Designing a minibinder against a GCN5 family acetyltransferase

The surface covered by this binder consists of two helices and an adjoining loop on a GCN5 family acetyltransferase from the TACK group of archaea. The helices present prolines, valines and a phenylalanine among polar neighbors, while the loop carries charged side chains.

Target sequence: MVTFRKVKPSDVPQLREIASTAFKHHRFWLDKKLDPERVKEYYVKDLDRLVTASFNDPEKNNFLVAVEGEKVVGYIALRIDDLLTSTFRFKWGVIGSFALREGYRHKGLGSEMLKKALEWFVSKGASRVDVWTDSENIPAIQCYEKAGFRTIYSGLTLTLNMRRD

Starting binder, 88 residues: SEVEEIEFDEDKIEEIVEKVRERVERRAREPDPEELERELEKVRERLEIALEVLEYMPEFLIVAIVRLREGGRETEYRAEFLLRKKKG

This is the structural model for those sequences.
Amino acid sequence: MVTFRKVKPSDVPQLREIASTAFKHHRFWLDKKLDPERVKEYYVKDLDRLVTASFNDPEKNNFLVAVEGEKVVGYIALRIDDLLTSTFRFKWGVIGSFALREGYRHKGLGSEMLKKALEWFVSKGASRVDVWTDSENIPAIQCYEKAGFRTIYSGLTLTLNMRRD
Amino acid sequence: SEVEEIEFDEDKIEEIVEKVRERVERRAREPDPEELERELEKVRERLEIALEVLEYMPEFLIVAIVRLREGGRETEYRAEFLLRKKKG
Repeated sequence: MVTFRKVKPSDVPQLREIASTAFKHHRFWLDKKLDPERVKEYYVKDLDRLVTASFNDPEKNNFLVAVEGEKVVGYIALRIDDLLTSTFRFKWGVIGSFALREGYRHKGLGSEMLKKALEWFVSKGASRVDVWTDSENIPAIQCYEKAGFRTIYSGLTLTLNMRRD
Repeated sequence: SEVEEIEFDEDKIEEIVEKVRERVERRAREPDPEELERELEKVRERLEIALEVLEYMPEFLIVAIVRLREGGRETEYRAEFLLRKKKG
């Protein structure tokens, strides 16, 4: 049985395992010019940042984990964005990261985690919740759309590799 | 970064709380003492969590946040400390 709770520091080793392998559709993972060990390191550092943000300011940040017994099987990082909120004068939520272990991505667990995330945003008075994902991450897009998200922007990242021959 | 670095253990918690208090008291105009104490208790609680975080991370950049109501508005005061586990 999978349950959901706020992150504890003791979850970090398992969360790092998930973060290092979960983002197969992310542009860094797909970029063959990047060292895959450094890409994993980037995702782990980003995970650590999001976990620590939830400890530093729980009023504006949350980090929920999905657990099955003692096994952490997924996580979702949430925030009320300061700049957007202060600028537009309503509480603007952002899902900063969302990952599930291999083998847990097709059992409705993502929808359950999003429901818990939305409950937190409601409890904080958020009027809008944004998430960004790669356009090639169809499973994530479908999961968000089932929860009521709609795509309103599609962007491009353009890269120039600077070389001297 | 220009962040104070601290070899952190349980004995440093109250020292850091007092540093935060002093920074807030210099900047805030006549802070409500009860409100300030409630906010500093939240900082203390985060520092208690930091002890456990440092068992799993080599360092923890703590952001001590104090939110006070001043003139009908909420003002936010921040102090940052880079915590590293004291040698074991």

The binder's second helix lies against target P9, P13 and F55. Its second strand makes backbone hydrogen bonds to target N56 and continues past target D57 and K60. Each step edits the baseline, meaning the best design so far. All structures and binding outcomes here are computed predictions, not laboratory measurements.

Step 1. The edit L61P replaces a second-strand leucine whose backbone hydrogen-bonds to target N56. Predicted binding holds steady versus the baseline, which stays as it is. Proline keeps the bond, although binder F60 loses touch with target N56. Since proline has no amide hydrogen, the bond presumably uses the carbonyl oxygen that both residues offer.

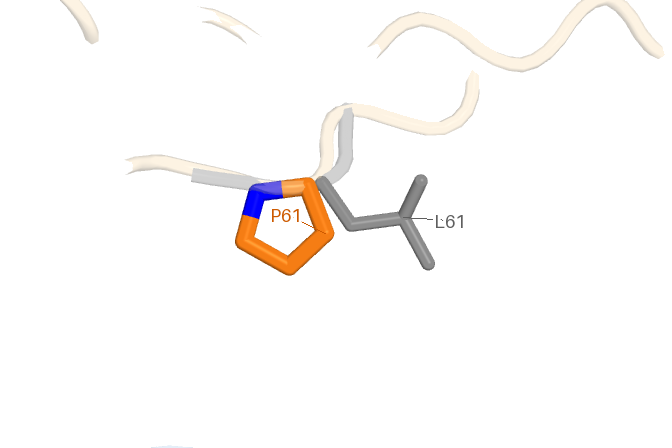
Binder edit L61P, with the old side chain gray and the new one orange; target residues, blue in other close-ups, are too distant to appear. In every panel, a dashed line is a polar contact in that particular model; the text follows the consensus of the predictions, so the two can differ.

Step 2. F60L and L61D change neighbors in the second strand, where F60 rests against target T52 and N56, and L61 bonds to N56. Versus the baseline, this variant is predicted to be the weaker binder. L60 only grazes T52, D61 has no stable partner, and binder V63 loses its backbone bond to N56. A salt bridge appears between binder E59 and target R16, but it seems not to make up for the loosened strand. Either edit could be responsible.

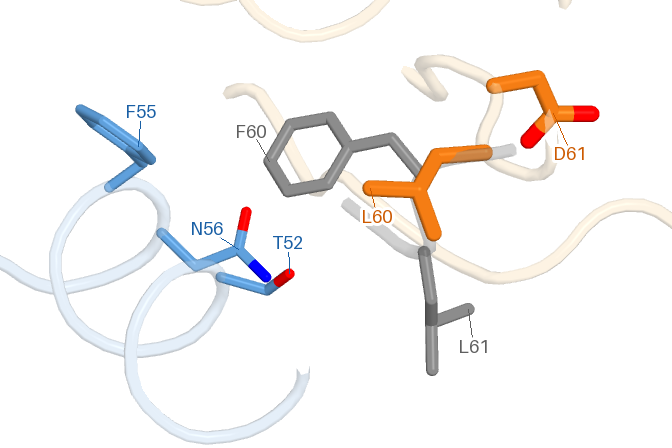
Binder edits F60L and L61D beside target T52, F55 and N56.

Step 3. Y56T replaces a second-helix tyrosine that covers target P9, S10 and P13 and makes a backbone hydrogen bond to R16. With it comes I62T, at a strand residue that just brushes target N56. With these edits, predicted binding suffers badly. No reliable bound arrangement emerges, so there are no new contacts to read. Losing the broad aromatic ring is a plausible cause, but I62T may contribute.

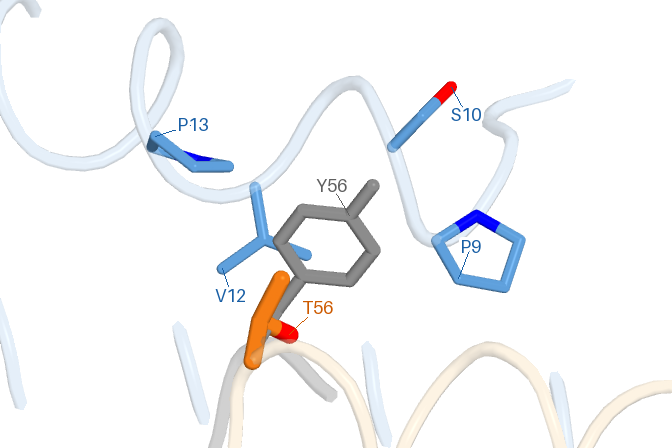
Binder edit Y56T with target P9, S10, V12 and P13.

Step 4. Binder M57, in a loop, touches target V12, D48 and T52, while binder R67, in the second strand, forms a salt bridge with target D57 and lies against K60. The edits are M57Q and R67W: predicted binding deteriorates sharply versus the baseline. The binder cannot be placed with confidence. Giving up a nonpolar contact and a charge pair together may explain this, though their shares cannot be separated.

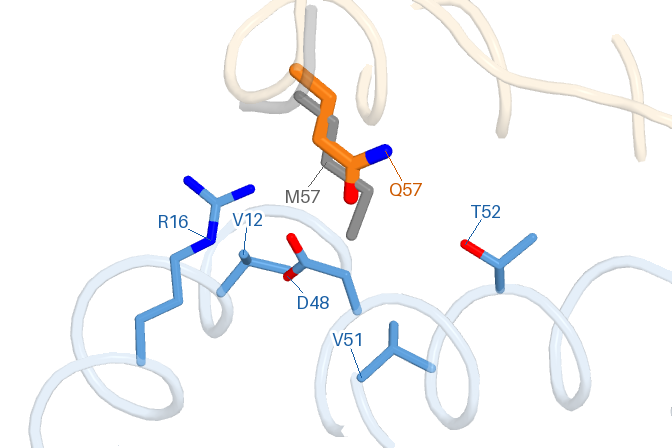
Binder edit M57Q among target V12, R16, D48, V51 and T52.

Step 5. E52Y puts an aromatic ring in place of a second-helix glutamate that leans on target P9. Versus the baseline, the E52Y variant is expected to be the weaker binder. The tyrosine still meets P9 and adds a hydrogen bond to target S10, so the contacts do not explain the decline.

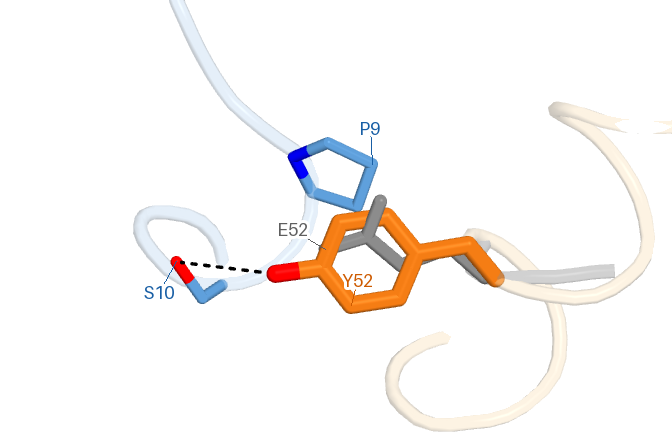
Binder edit E52Y next to target P9 and S10.

Step 6. E52N shortens the same side chain beside target P9, and R67Q removes the positive charge paired with target D57. Here modelled binding suffers greatly, and no dependable complex is found. Glutamine cannot form the salt bridge and asparagine has less reach, so either loss may matter. Both variants lacking binder R67 fare very poorly, but each carries another edit.

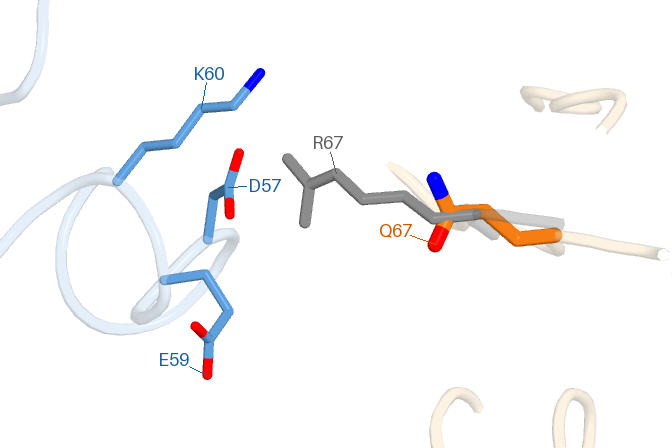
Binder edit R67Q facing target D57, E59 and K60.

Step 7. On the binder's second helix, I49 touches target F55, and Y56 covers target P9, S10 and P13. The edits are I49Q and Y56F: computed binding holds steady, and neither is carried forward. Q49 still meets F55, and F56 keeps the ring contacts, though the backbone bond to target R16 disappears. Set beside step 3, this suggests that the ring matters more than its hydroxyl.

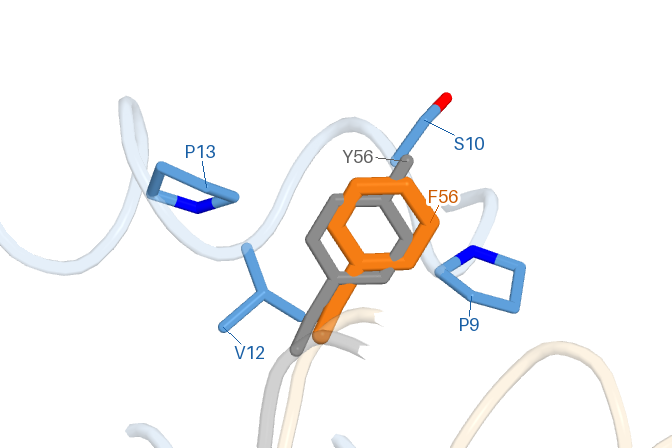
Binder edit Y56F against target P9, S10, V12 and P13.

Step 8. R46L replaces a second-helix arginine that lies against target N56 and P58. Versus the baseline, the R46L variant is predicted to be much the stronger binder, and it becomes the new baseline. Leucine keeps N56 and trades P58 for target F55, while binder E76 no longer sits near the like charge of target D82. A compact nonpolar side chain probably suits the F55 ring better than a long, charged one that is costly to take out of water.

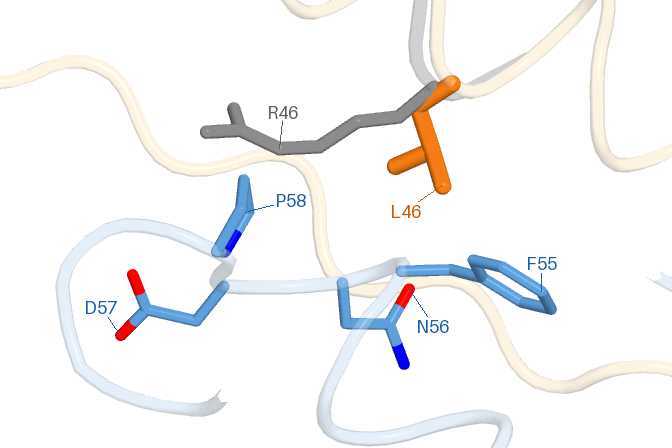
Binder edit R46L with target F55, N56, D57 and P58.

Step 9. V53M lengthens a second-helix residue that touches target P9 and F55, and L61P returns at the strand position bonded to target N56. With this pair, predicted binding improves, and both edits join R46L in the baseline. M53 additionally reaches target V12, while P61 keeps its bond and gains target T52. Binder M57 gives up those same residues. Methionine may fill the nonpolar space between the target helices better than valine does. L61P alone is neutral in step 1, but on a different baseline, so the credit stays with the pair.

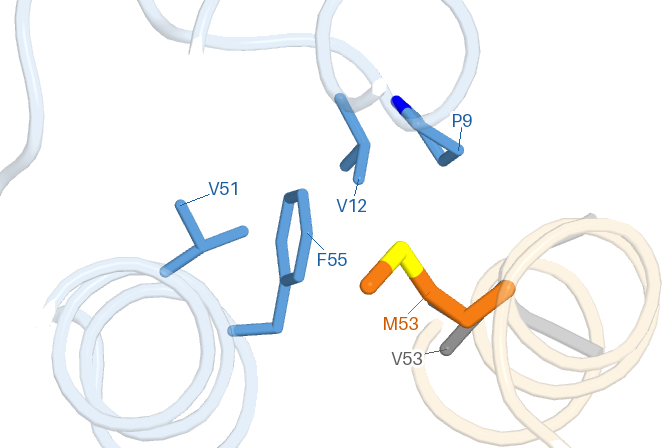
Binder edit V53M among target P9, V12, V51 and F55.

Step 10. L46R restores arginine where leucine meets target F55 and N56, and F60Y adds a hydroxyl to a strand ring now resting on target T52 and F55. Predicted binding deteriorates versus the baseline. R46 makes only glancing contact, Y60 keeps T52 but loses F55, and binder V63 no longer nestles against N56. Poorer coverage of F55 is the likely cost, and both edits may share in it.

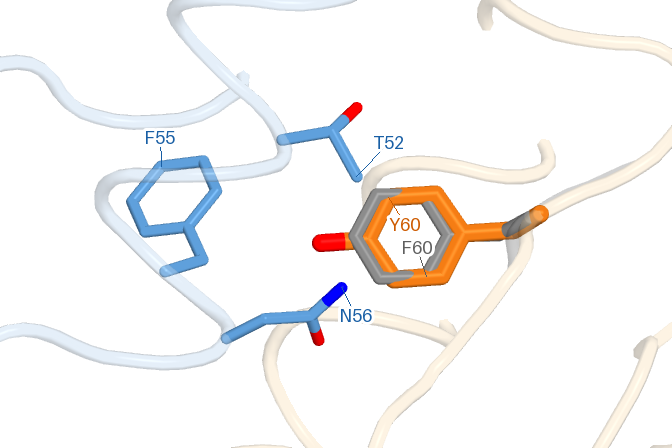
Binder edit F60Y beside target T52, F55 and N56.

Step 11. L46R again removes the leucine on target F55 and N56, this time with V63K, at a strand valine that touches N56 and bonds to it through the backbone. Versus the baseline, this variant is modelled as the weaker binder. K63 preserves the valine's contacts. R46 gains a hydrogen bond to the N56 backbone but leaves F55, which suggests that the polar bond is a poor substitute for nonpolar packing.

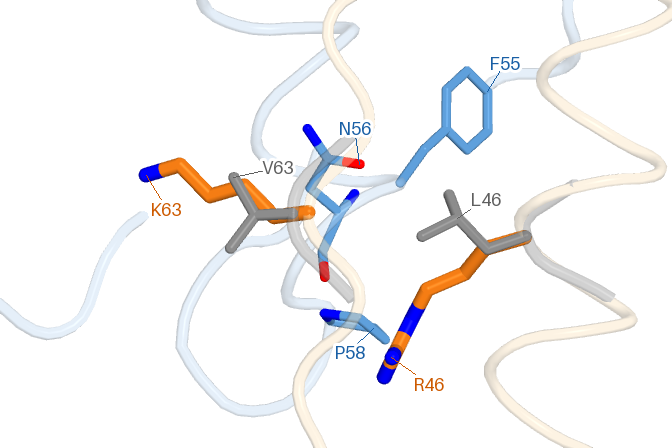
Binder edits L46R and V63K with target F55, N56 and P58.

Step 12. M53L alters the helix residue spanning target P9, V12 and F55, and R78E reverses the charge of a third-strand residue that skims target D57. For this combination, predicted binding suffers. L53 loses V12, and E78 has no lasting target contact. Binder P61 lets go of target T52 and N56, although binder M57 picks up target V12, V51 and T52. Leucine, like valine, may be too short to reach V12, but the charge reversal cannot be ruled out.

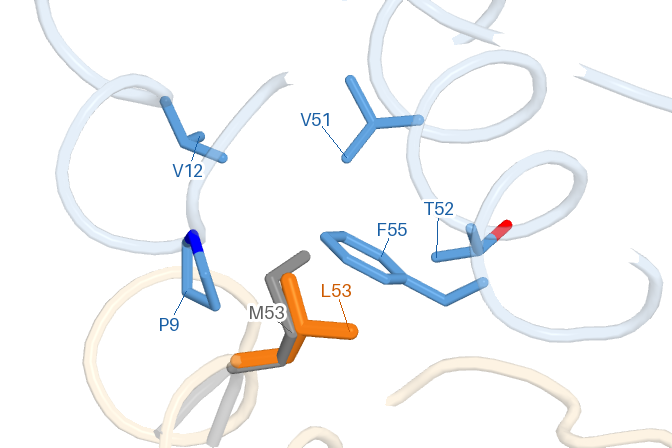
Binder edit M53L among target P9, V12, V51, T52 and F55.

Step 13. The binder leucine against target F55 and N56 now changes alone, as L46R: computed binding deteriorates versus the baseline. Arginine retains only N56, and binder E76 comes near the like charge of target D57. This isolates position 46 and supports the inference that leucine helps by covering F55.

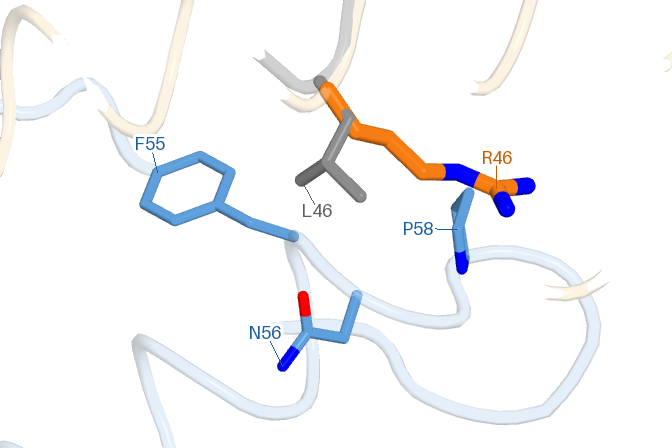
Binder edit L46R beside target F55, N56 and P58.

Step 14. V63K, by itself, replaces the strand valine that touches and hydrogen-bonds to target N56. Versus the baseline, the V63K variant is predicted to be about as good a binder, and valine stays. Lysine keeps both interactions, probably because a backbone bond asks little of the side chain. The decline in step 11 therefore points to L46R.

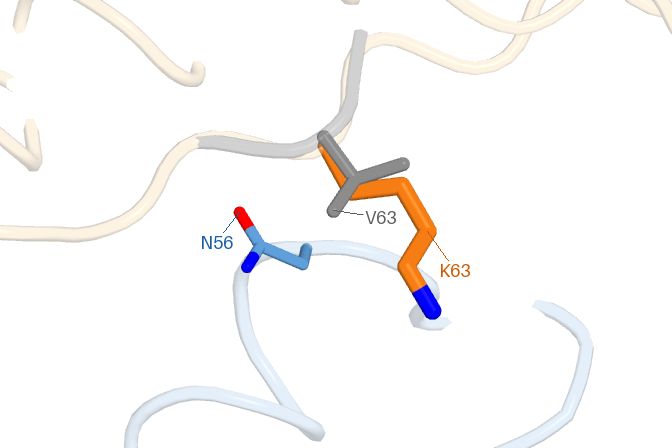
Binder edit V63K next to target N56.

Step 15. I49M exchanges the branched second-helix residue on target F55 for a longer, more flexible one. With this edit, predicted binding suffers. Methionine keeps F55 and adds target P9. The contacts do not explain the loss, and flexibility alone is a doubtful reason, since glutamine is tolerated here in step 7.

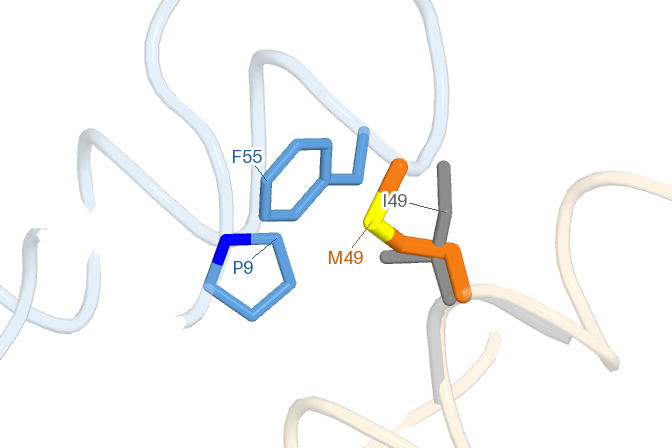
Binder edit I49M with target P9 and F55.

The best design overall is the baseline from step 9, carrying R46L, V53M and L61P. It is predicted to bind far better than the start, with a confidently modelled interface.

Final sequence: SEVEEIEFDEDKIEEIVEKVRERVERRAREPDPEELERELEKVRELLEIALEMLEYMPEFPIVAIVRLREGGRETEYRAEFLLRKKKG

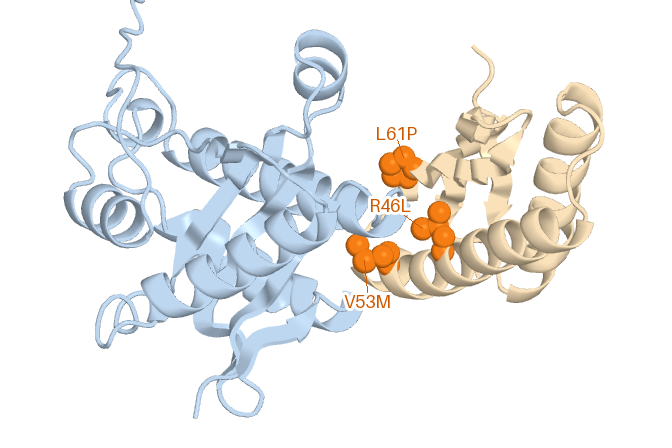
The final complex, with the target pale blue, the binder pale orange and side chains that differ from the start as orange spheres.

The predictions favor nonpolar coverage of target F55, P9 and V12. On the binder, that means leucine at 46, the clearest single gain, with isoleucine at 49, phenylalanine at 60, and methionine at 53 alongside proline at 61. They also favor an aromatic ring at binder 56, over target P9 and P13, and backbone bonds from binder 61 and 63 to target N56, with either valine or lysine at 63. Binder M57 and the salt bridge from binder R67 to target D57 look worth keeping, although that evidence comes from paired edits.

The predictions disfavor arginine at binder 46, tyrosine at 52 and methionine at 49. Less certainly, because these edits come in pairs, they disfavor threonine at 56 and aspartate at 61. On this surface, an added contact or hydrogen bond does not by itself mean stronger predicted binding.